# Nanobody substitutions against a DUF7659 family protein

The target is a DUF7659 family protein from Pseudoalteromonas: MSLQNYLNTPMGILYSEMGAFFSFSSEQFNKKKVENTIYVSLGAGLLVPKCNVKSFIEEFDKIKDAAIKQDIEDNGIDAIILRELSNYECFYTGEIEDCVEALKCYSITETQIYTVFNFHRE

The starting nanobody, numbered sequentially along its chain, is: QVQLVESGGGSVQAGGSLRLSCAASGYTRNFMIMGWFRQAPGKEREGVAALMTAFGQGYYADSVKGRFTVSLDNAKNTVYLQMNSLKPEDTALYYCAAFPRFFIYDEDYDDSGYWGQGTQVTVSA

Predicted structure:
């Protein structure tokens, strides 16, 4: 189970609560904009009302942190490590660097990853 | 140094399909948004499709919705654009773009991102 499974619903709520939307044309923008509202682009067509930008970023960070905690609670550290070792093909390449980078946000150490890697190595 | 390399462009007749790929190197797991943009001769660059890398749902321009699908392979840092039912109006230079973080400024540019060199898509009648 990937971290994205924990993010989909909370991110949808965040968009709705903060008035955020994607727009790729003036037509899309005009259909979705709220009158008398200044919008800021956060990249790639993502627009957020200027007054909500700080809150949007803060809530996004909270949602990510909560998703990580839920992933750990549901699956456990060793299962997450094994999942990401497989996801980055570490057993095929013999290298764990991509997995180490991917799991930094989980506060999972290189030593923990290497322990699981070596235990399951073939 | 971050590099974005697009591939999969080419010539196709109307109604055909193409799949574009954009491989990112030198920068892993820090992109927040990845997407596709295009520019036809004499026109402004326009957004085509994007997704947040942590949130798998794609977002699309109205002109391509239902025909194009954006997807991401996190393990390879590669974003794809599947283009079906191509029309001559889809003819353009297609760019991959990646944005490492949200940026809180009064600016409304996409200039904080990384951009590829583009891959040409040509759709003949």
């Amino acid at each position: 189970m990937s971290l994205q499974n924990y993010l989909n619903t909370p991110m949808g709520i965040l968009y709705s609560e903060m008035g955020a939307f994607f727009s790729f044309s003036s037509e899309q923008f005009n259909k979705k904009k709220v009158e008398n509202t200044i919008y800021v682009s956060l990249g790639a067509g993502l627009l957020v009302p200027k007054c909500n930008v700080k809150s949007f970023i803060e809530e996004f960070d909270k949602i990510k942190d909560a998703a990580i905690k839920q992933d750990i609670e549901d699956n456990g550290i060793d299962a997450i490590i094994l999942r990401e070792l497989s996801n980055y093909e570490c057993f095929y390449t013999g290298e764990i660097e991509d997995c180490v980078e991917a799991l930094k946000c989980y506060s999972i150490t290189e030593t923990q990853i290497y322990t699981v890697f070596n235990f399951h190595r073939e | 140094q971050v590099q974005l390399v697009e591939s999969g462009g080419g010539s196709v007749q109307a109604g055909g399909s193409l799949r574009l790929s954009c491989a990112a190197s030198g920068y892993t797991r820090n992109f927040m948004i990845m997407g596709w943009f295009r520019q036809a001769p004499g026109k402004e660059r326009e957004g085509v499709a994007a997704l947040m890398t942590a949130f798998g749902q794609g977002y699309y321009a109205d002109s391509v919705k239902g025909r194009f699908t954006v997807s991401l392979d996190n393990a390879k840092n590669t974003v794809y654009l599947q283009m079906n039912s191509l029309k001559p109006e889809d003819t353009a230079l297609y760019y991959c773009a990646a944005f490492p973080r949200f940026f809180i400024y009064d600016e409304d540019y996409d200039d904080s991102g990384y951009w590829g060199q583009g891959t040409q898509v040509t759709v003949s009648a």

Every structure here is a model, and whether a change helps, hurts or preserves binding is computed rather than measured.

## The CDR2 loop

The first mutant changes nanobody Thr53 to Asn, Phe55 to Tyr and Tyr59 to Thr in CDR2, plus Asp106 to Glu in CDR3. The starting design has no reliable pose, so the old residues have no assignable contacts. The mutant ranks worse. It also lacks a credible placement, leaving no structural explanation, and the starting design remains the parent for the next round.

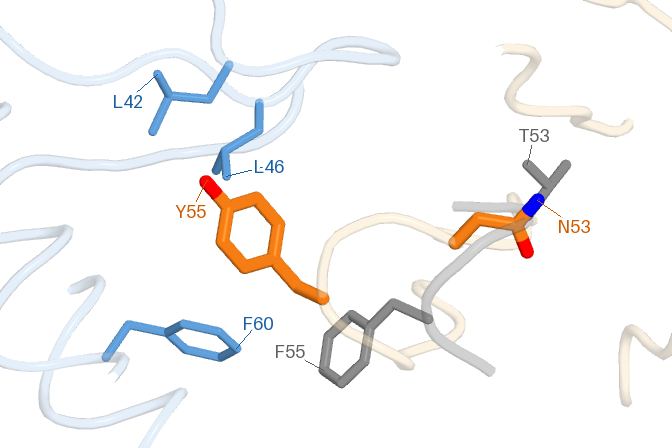
Phe55 to Tyr and Thr53 to Asn near target Leu42, Leu46 and Phe60, with the old binder overlaid on the new pose, old side chains gray, new ones orange and target residues blue. These views use one predicted model apiece and draw its polar contacts as dashes; the description keeps to bonds found in a majority of the models.

Next, Ala54 goes to Ile, a larger, branched side chain at a CDR2 position with no known partner. This mutant scores above the parent and replaces it. A defined pose appears, with Ile54 against target Leu7, Phe60 and Lys64, all in helices. The added carbons probably fill a hydrophobic patch that alanine is too short to reach.

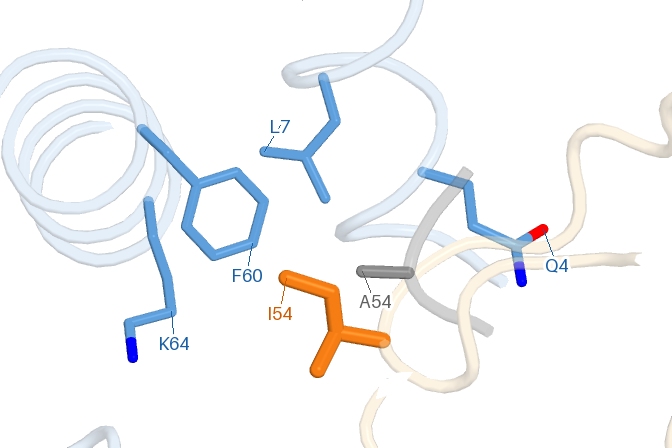
Ala54 to Ile with target Gln4, Leu7, Phe60 and Lys64.

## The rim and the aromatic contacts

Asn30 to Tyr in CDR1 comes with Asp110 to Ser in CDR3. In the parent, Asn30 grazes target Glu101 and Asp110 brushes target Ser41. Predicted affinity falls, and the pose becomes uncertain. Such light contacts do not explain the loss, and either substitution could be responsible.

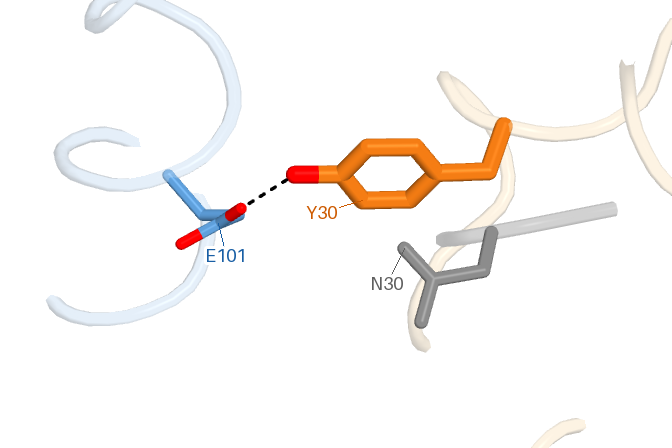
Asn30 to Tyr with target Glu101.

Glu107 to Tyr changes a CDR3 residue that has no consistent partner on the target. The mutant ranks about level with the parent, which stays. The new ring lies against Val40 on a target strand, but an extra contact need not bring a net gain.

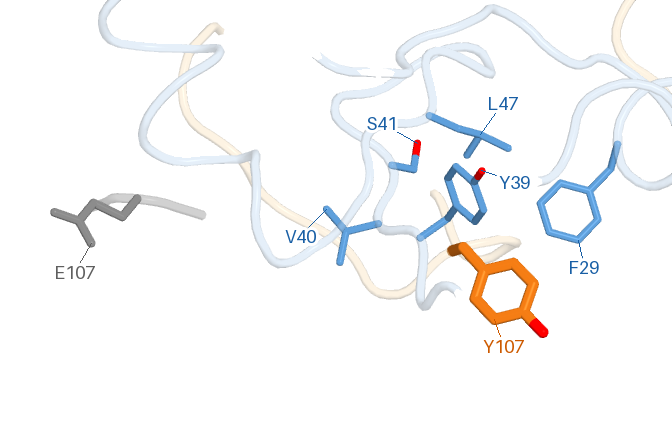
Glu107 to Tyr, overlaid on the new pose, with target Phe29, Tyr39, Val40, Ser41 and Leu47.

Ala50 to Leu and Tyr59 to Phe are made together in CDR2. Both old residues rest on target loop residues Phe22 and Phe24, and Tyr59 also meets target Tyr15. The pair comes out far behind in the prediction, with no dependable pose. Leucine may crowd a space that fits only a methyl group, or the tyrosine hydroxyl may be missed; this mutant cannot separate the two.

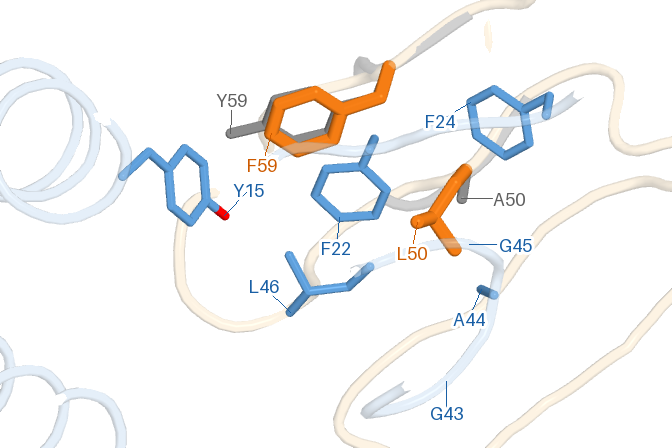
Tyr59 to Phe and Ala50 to Leu, overlaid on the parent's pose, with target Tyr15, Phe22, Phe24 and Gly43 through Leu46.

Another mutant combines Asn30 to Gln, Phe55 to Leu, Gln57 to Ile and Phe99 to Arg, spanning all three CDRs. Phe55 sits on target Leu7 and Met11, and Phe99 covers target Gly43 and Ala44. Asn30 only skims target Glu101, while Gln57 has no regular contact. The mutant scores far below the parent and cannot be placed reliably. Putting a charged arginine over a small nonpolar surface is a plausible cause, though nothing isolates it.

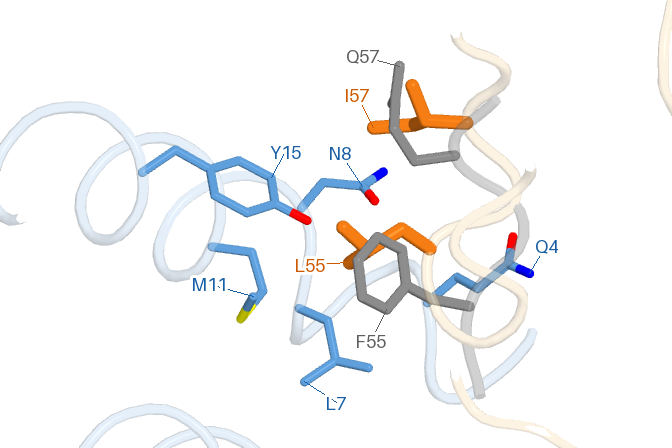
Phe55 to Leu and Gln57 to Ile with target Gln4, Leu7, Asn8, Met11 and Tyr15.

## The target's helices and the Gly43 surface

Phe55 to Leu is now paired with Asp108 to Phe. Phe55 lies on target Leu7 and Met11, whereas Asp108 in CDR3 makes no lasting contact. This mutant is predicted to bind more tightly and becomes the parent. Leu55 keeps both partners and adds a backbone hydrogen bond to target Gln4. Phe108 settles on target Tyr39 and Val40, and framework Ala75 reaches target Glu89. Either substitution could supply the gain, but leucine is evidently acceptable at 55, which points to its companions in the previous mutant's decline.

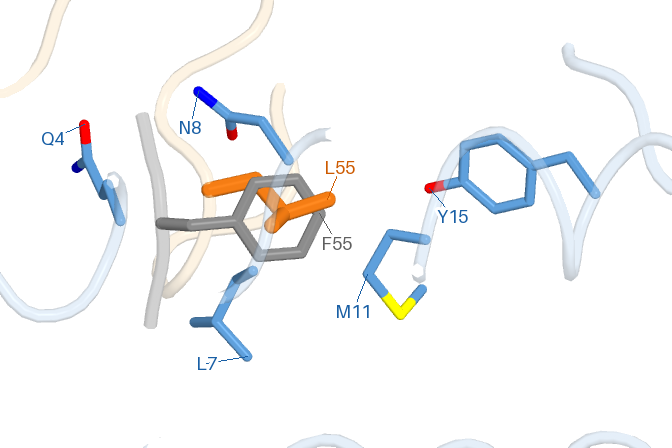
Phe55 to Leu with target Gln4, Leu7, Asn8, Met11 and Tyr15.

Ile54 to Val removes one carbon from the side chain touching target Leu7 and Phe60. Predicted affinity falls sharply. Val54 still meets Leu7 but no longer reaches Phe60, and a hydrogen bond from nanobody Asp110 to target Ser41 disappears. As with alanine, the likely problem is a side chain too short to bridge the target's helices.

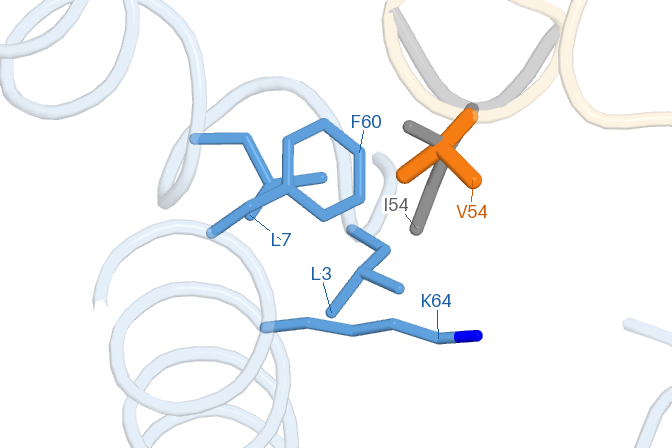
Ile54 to Val with target Leu3, Leu7, Phe60 and Lys64.

Phe99 to Tyr adds a hydroxyl to the CDR3 ring covering target Gly43 and Ala44. The mutant ranks better and is carried forward. Tyr99 keeps the same partners, while nanobody Met52 trades target Tyr15 for Phe22. The Asp110 hydrogen bond is lost here too, so it appears dispensable. A flat ring suits the exposed backbone at a glycine, but the contacts do not show why the hydroxyl helps.

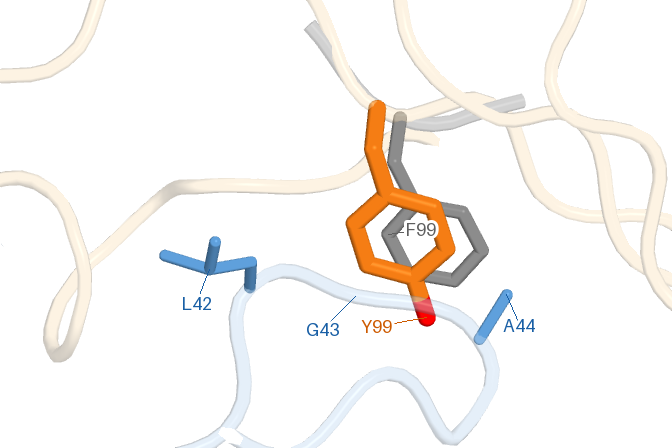
Phe99 to Tyr with target Leu42, Gly43 and Ala44.

## CDR3 and the target's strand

Phe103 to Asp is combined with Glu107 to Tyr. Phe103 leans on target Ile57, and Glu107 has no stable partner. The prediction is essentially unchanged, so the parent is kept. Neither new residue holds a contact, although nanobody Arg29 now touches target Asp98. The ring at 103 seems to contribute little, unless other changes offset its loss.

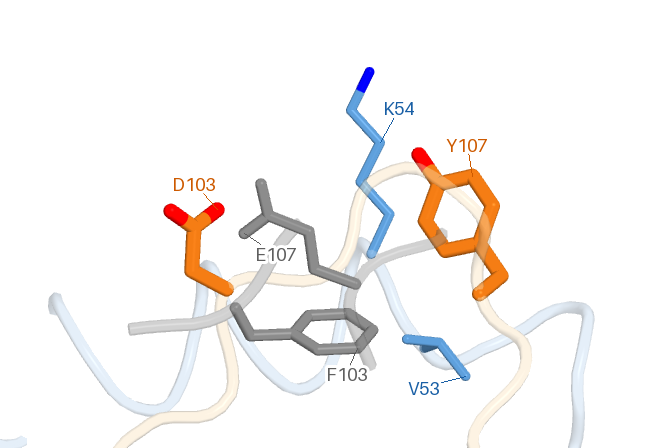
Glu107 to Tyr and Phe103 to Asp, overlaid on the new pose, with target Val53 and Lys54.

The same two substitutions, Phe103 to Asp and Glu107 to Tyr, return alongside Thr53 to Val and Ile104 to Val. In the parent, Phe103 meets target Ile57, Thr53 grazes target Gln4, and Ile104 and Glu107 make no consistent contact. This mutant comes out ahead in the prediction and becomes the parent.

Val104 now rests on target Val40 and Tyr107 on target Leu47. Asp103 lightly touches target Ser41 through Gly43, and Val53 still only brushes Gln4. Nanobody Tyr105 forms a backbone-to-backbone hydrogen bond with target Ser41 and lies against Leu42. In CDR2, Tyr59 gains a hydrogen bond to target Tyr15, while Met52 leaves target Phe22 and Phe60.

CDR3 appears to sit better along the target strand, an arrangement that valine's preference for extended backbone could help. Since the other pair was neutral alone, one or both valines probably matter, possibly in concert with that pair.

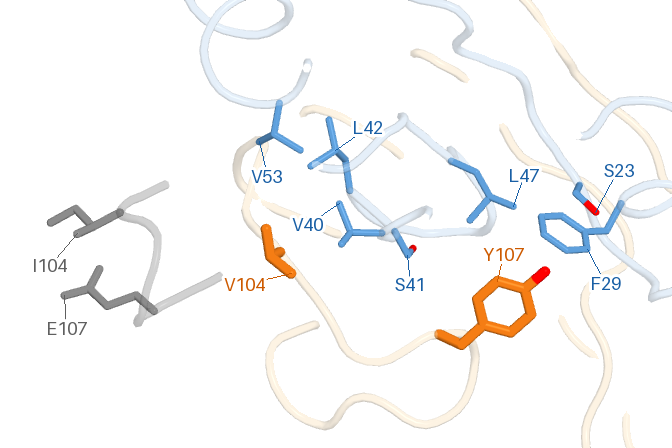
Glu107 to Tyr and Ile104 to Val, overlaid on the new pose, with target Phe29, Val40, Ser41, Leu42 and Leu47.

## The hydrophobic center and Tyr59

Ile33 to Leu reshapes a CDR1 side chain that contacts target Gly43, Ala44 and Leu46. It scores about the same as the parent and is not adopted. Leu33 keeps those partners and adds target Phe22, and nanobody Ala50 reaches target Ala44, but Tyr105 loses its packing on target Leu42 and Gly43. The gains and losses may simply cancel.

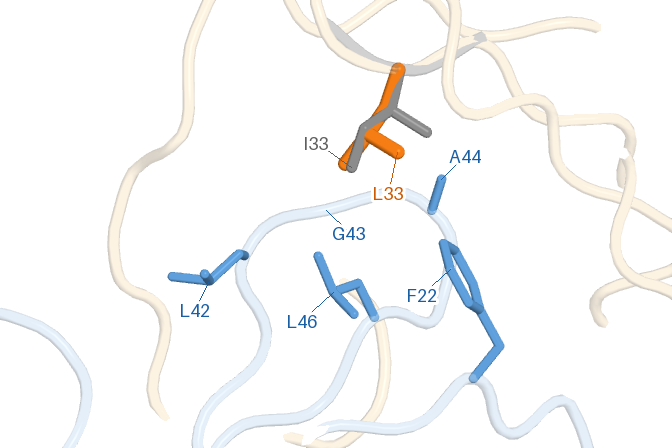
Ile33 to Leu with target Phe22, Leu42, Gly43, Ala44 and Leu46.

Ile54 to Leu moves the branch point of a side chain now touching target Leu3, Leu7, Phe60 and Lys64. Predicted affinity holds about steady, and the parent stays. Leu54 retains only Leu7 and Lys64. Elsewhere, nanobody Met52 regains target Phe22 and Tyr107 leaves target Leu47. Leucine gives up Phe60 without valine's penalty, so that contact alone cannot explain the earlier drop. Sufficient hydrophobic bulk fits all the variants at 54 better.

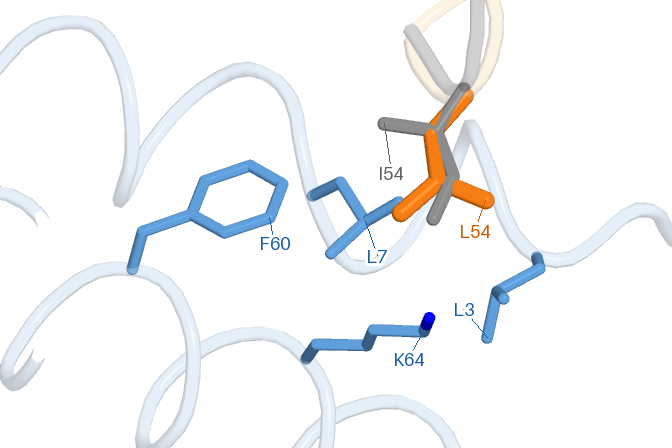
Ile54 to Leu with target Leu3, Leu7, Phe60 and Lys64.

Gly56 to Thr, Tyr59 to Asn, Tyr99 to Phe and Phe102 to Ile come together. Gly56 skims target Gln4, Tyr59 hydrogen-bonds to target Tyr15 and packs with it, Phe22 and Phe24, and Tyr99 covers target Gly43 and Ala44. Phe102, in CDR3, nestles among target Leu42, Leu46, Phe56, Ile57 and Phe60. The mutant is predicted to bind more weakly.

The pose shifts, with Ile102 keeping only Leu42 and Asn59 losing Tyr15. Thr56 and Phe99 contact what their predecessors did. Nanobody Met52 picks up target Met11, Phe22 and Phe60, but Ile54 slips off target Leu3 and Lys64. Shrinking two well-packed rings probably hurts, as may undoing the favorable Tyr99, though the blame cannot be divided.

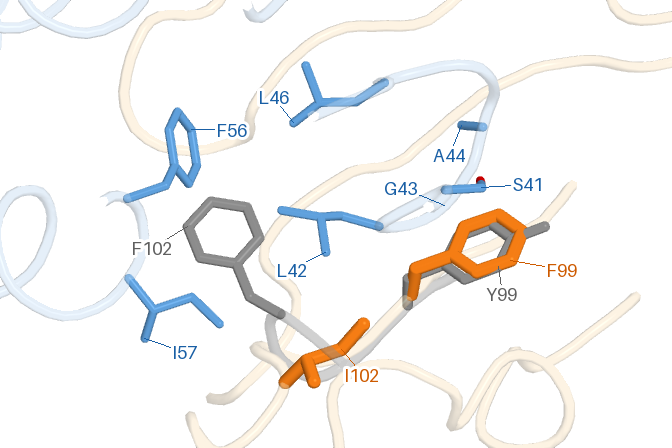
Phe102 to Ile and Tyr99 to Phe with target Leu42, Gly43, Ala44, Leu46, Phe56 and Ile57.

Tyr59 to Ala, made alone, removes the ring that meets target Tyr15, Phe22 and Phe24. It ranks worse than the parent. Ala59 still touches both phenylalanines, but the packing and hydrogen bond with Tyr15 are gone. Smaller rearrangements include nanobody Ile54 leaving target Leu3 and Phe102 leaving target Leu46. Tyrosine probably earns its place by both filling this aromatic patch and reaching Tyr15.

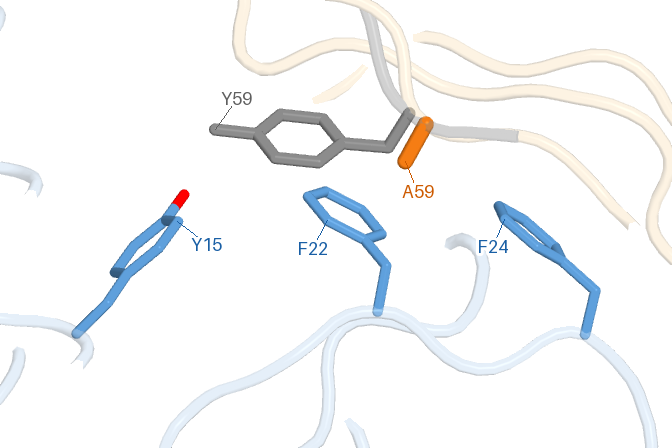
Tyr59 to Ala with target Tyr15, Phe22 and Phe24.

Arg29 to Phe and Ile33 to Pro in CDR1 are joined by Met52 to Arg and Tyr99 to Asn. Arg29 lies on target Tyr88 and forms a salt bridge with target Asp98. Ile33 and Tyr99 share target Gly43 and Ala44, Ile33 also meets Leu46, and Met52 rests on target Tyr15. The mutant scores far below the parent, and no trustworthy pose remains. Losing the salt bridge, constraining the backbone with proline and putting polar groups into nonpolar contacts could each contribute.

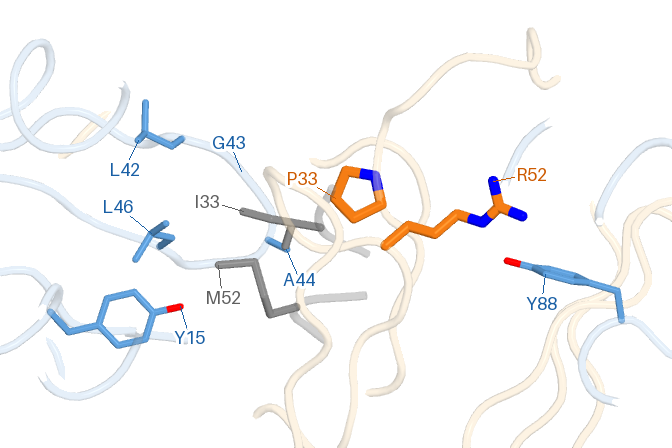
Ile33 to Pro and Met52 to Arg with target Tyr15, Leu42, Gly43, Ala44, Leu46 and Tyr88.

## What this target wants from a binder

The best design ranks far better than the start and has a confidently modelled interface. It carries Thr53 to Val, Ala54 to Ile, Phe55 to Leu, Phe99 to Tyr, Phe103 to Asp, Ile104 to Val, Glu107 to Tyr and Asp108 to Phe.

Its sequence is: QVQLVESGGGSVQAGGSLRLSCAASGYTRNFMIMGWFRQAPGKEREGVAALMVILGQGYYADSVKGRFTVSLDNAKNTVYLQMNSLKPEDTALYYCAAYPRFDVYDYFYDDSGYWGQGTQVTVSA

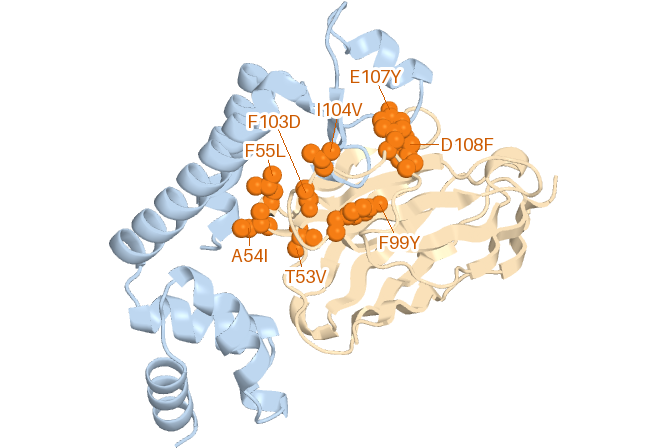
The final complex, with the target pale blue, the nanobody pale orange and side chains that differ from the start as orange spheres.

The predictions favor a largely hydrophobic interface. Against the target's helices, nanobody position 54 needs the bulk of Ile or Leu, and Leu55 fits on target Leu7 and Met11. Tyr59 suits the aromatic patch of target Tyr15, Phe22 and Phe24. Over target Gly43 and Ala44, Tyr is preferred to Phe at 99, with Ile or Leu at 33.

In the model, Phe102 fills the space between the target's strands and helix, while Val104, Tyr105 and Tyr107 lie along the strands. Salt bridges join nanobody Arg29 to target Asp98 and framework Asp62 to target Lys31. None of these contacts is shown to be essential on its own.

The clearest things to avoid, by these predictions, are Ala or Val at 54 and Ala at 59. Enlarging Ala50, shrinking Phe102, placing Pro at 33, and putting Arg at 52 or Arg or Asn at 99 also look risky, though each was tried only alongside other substitutions.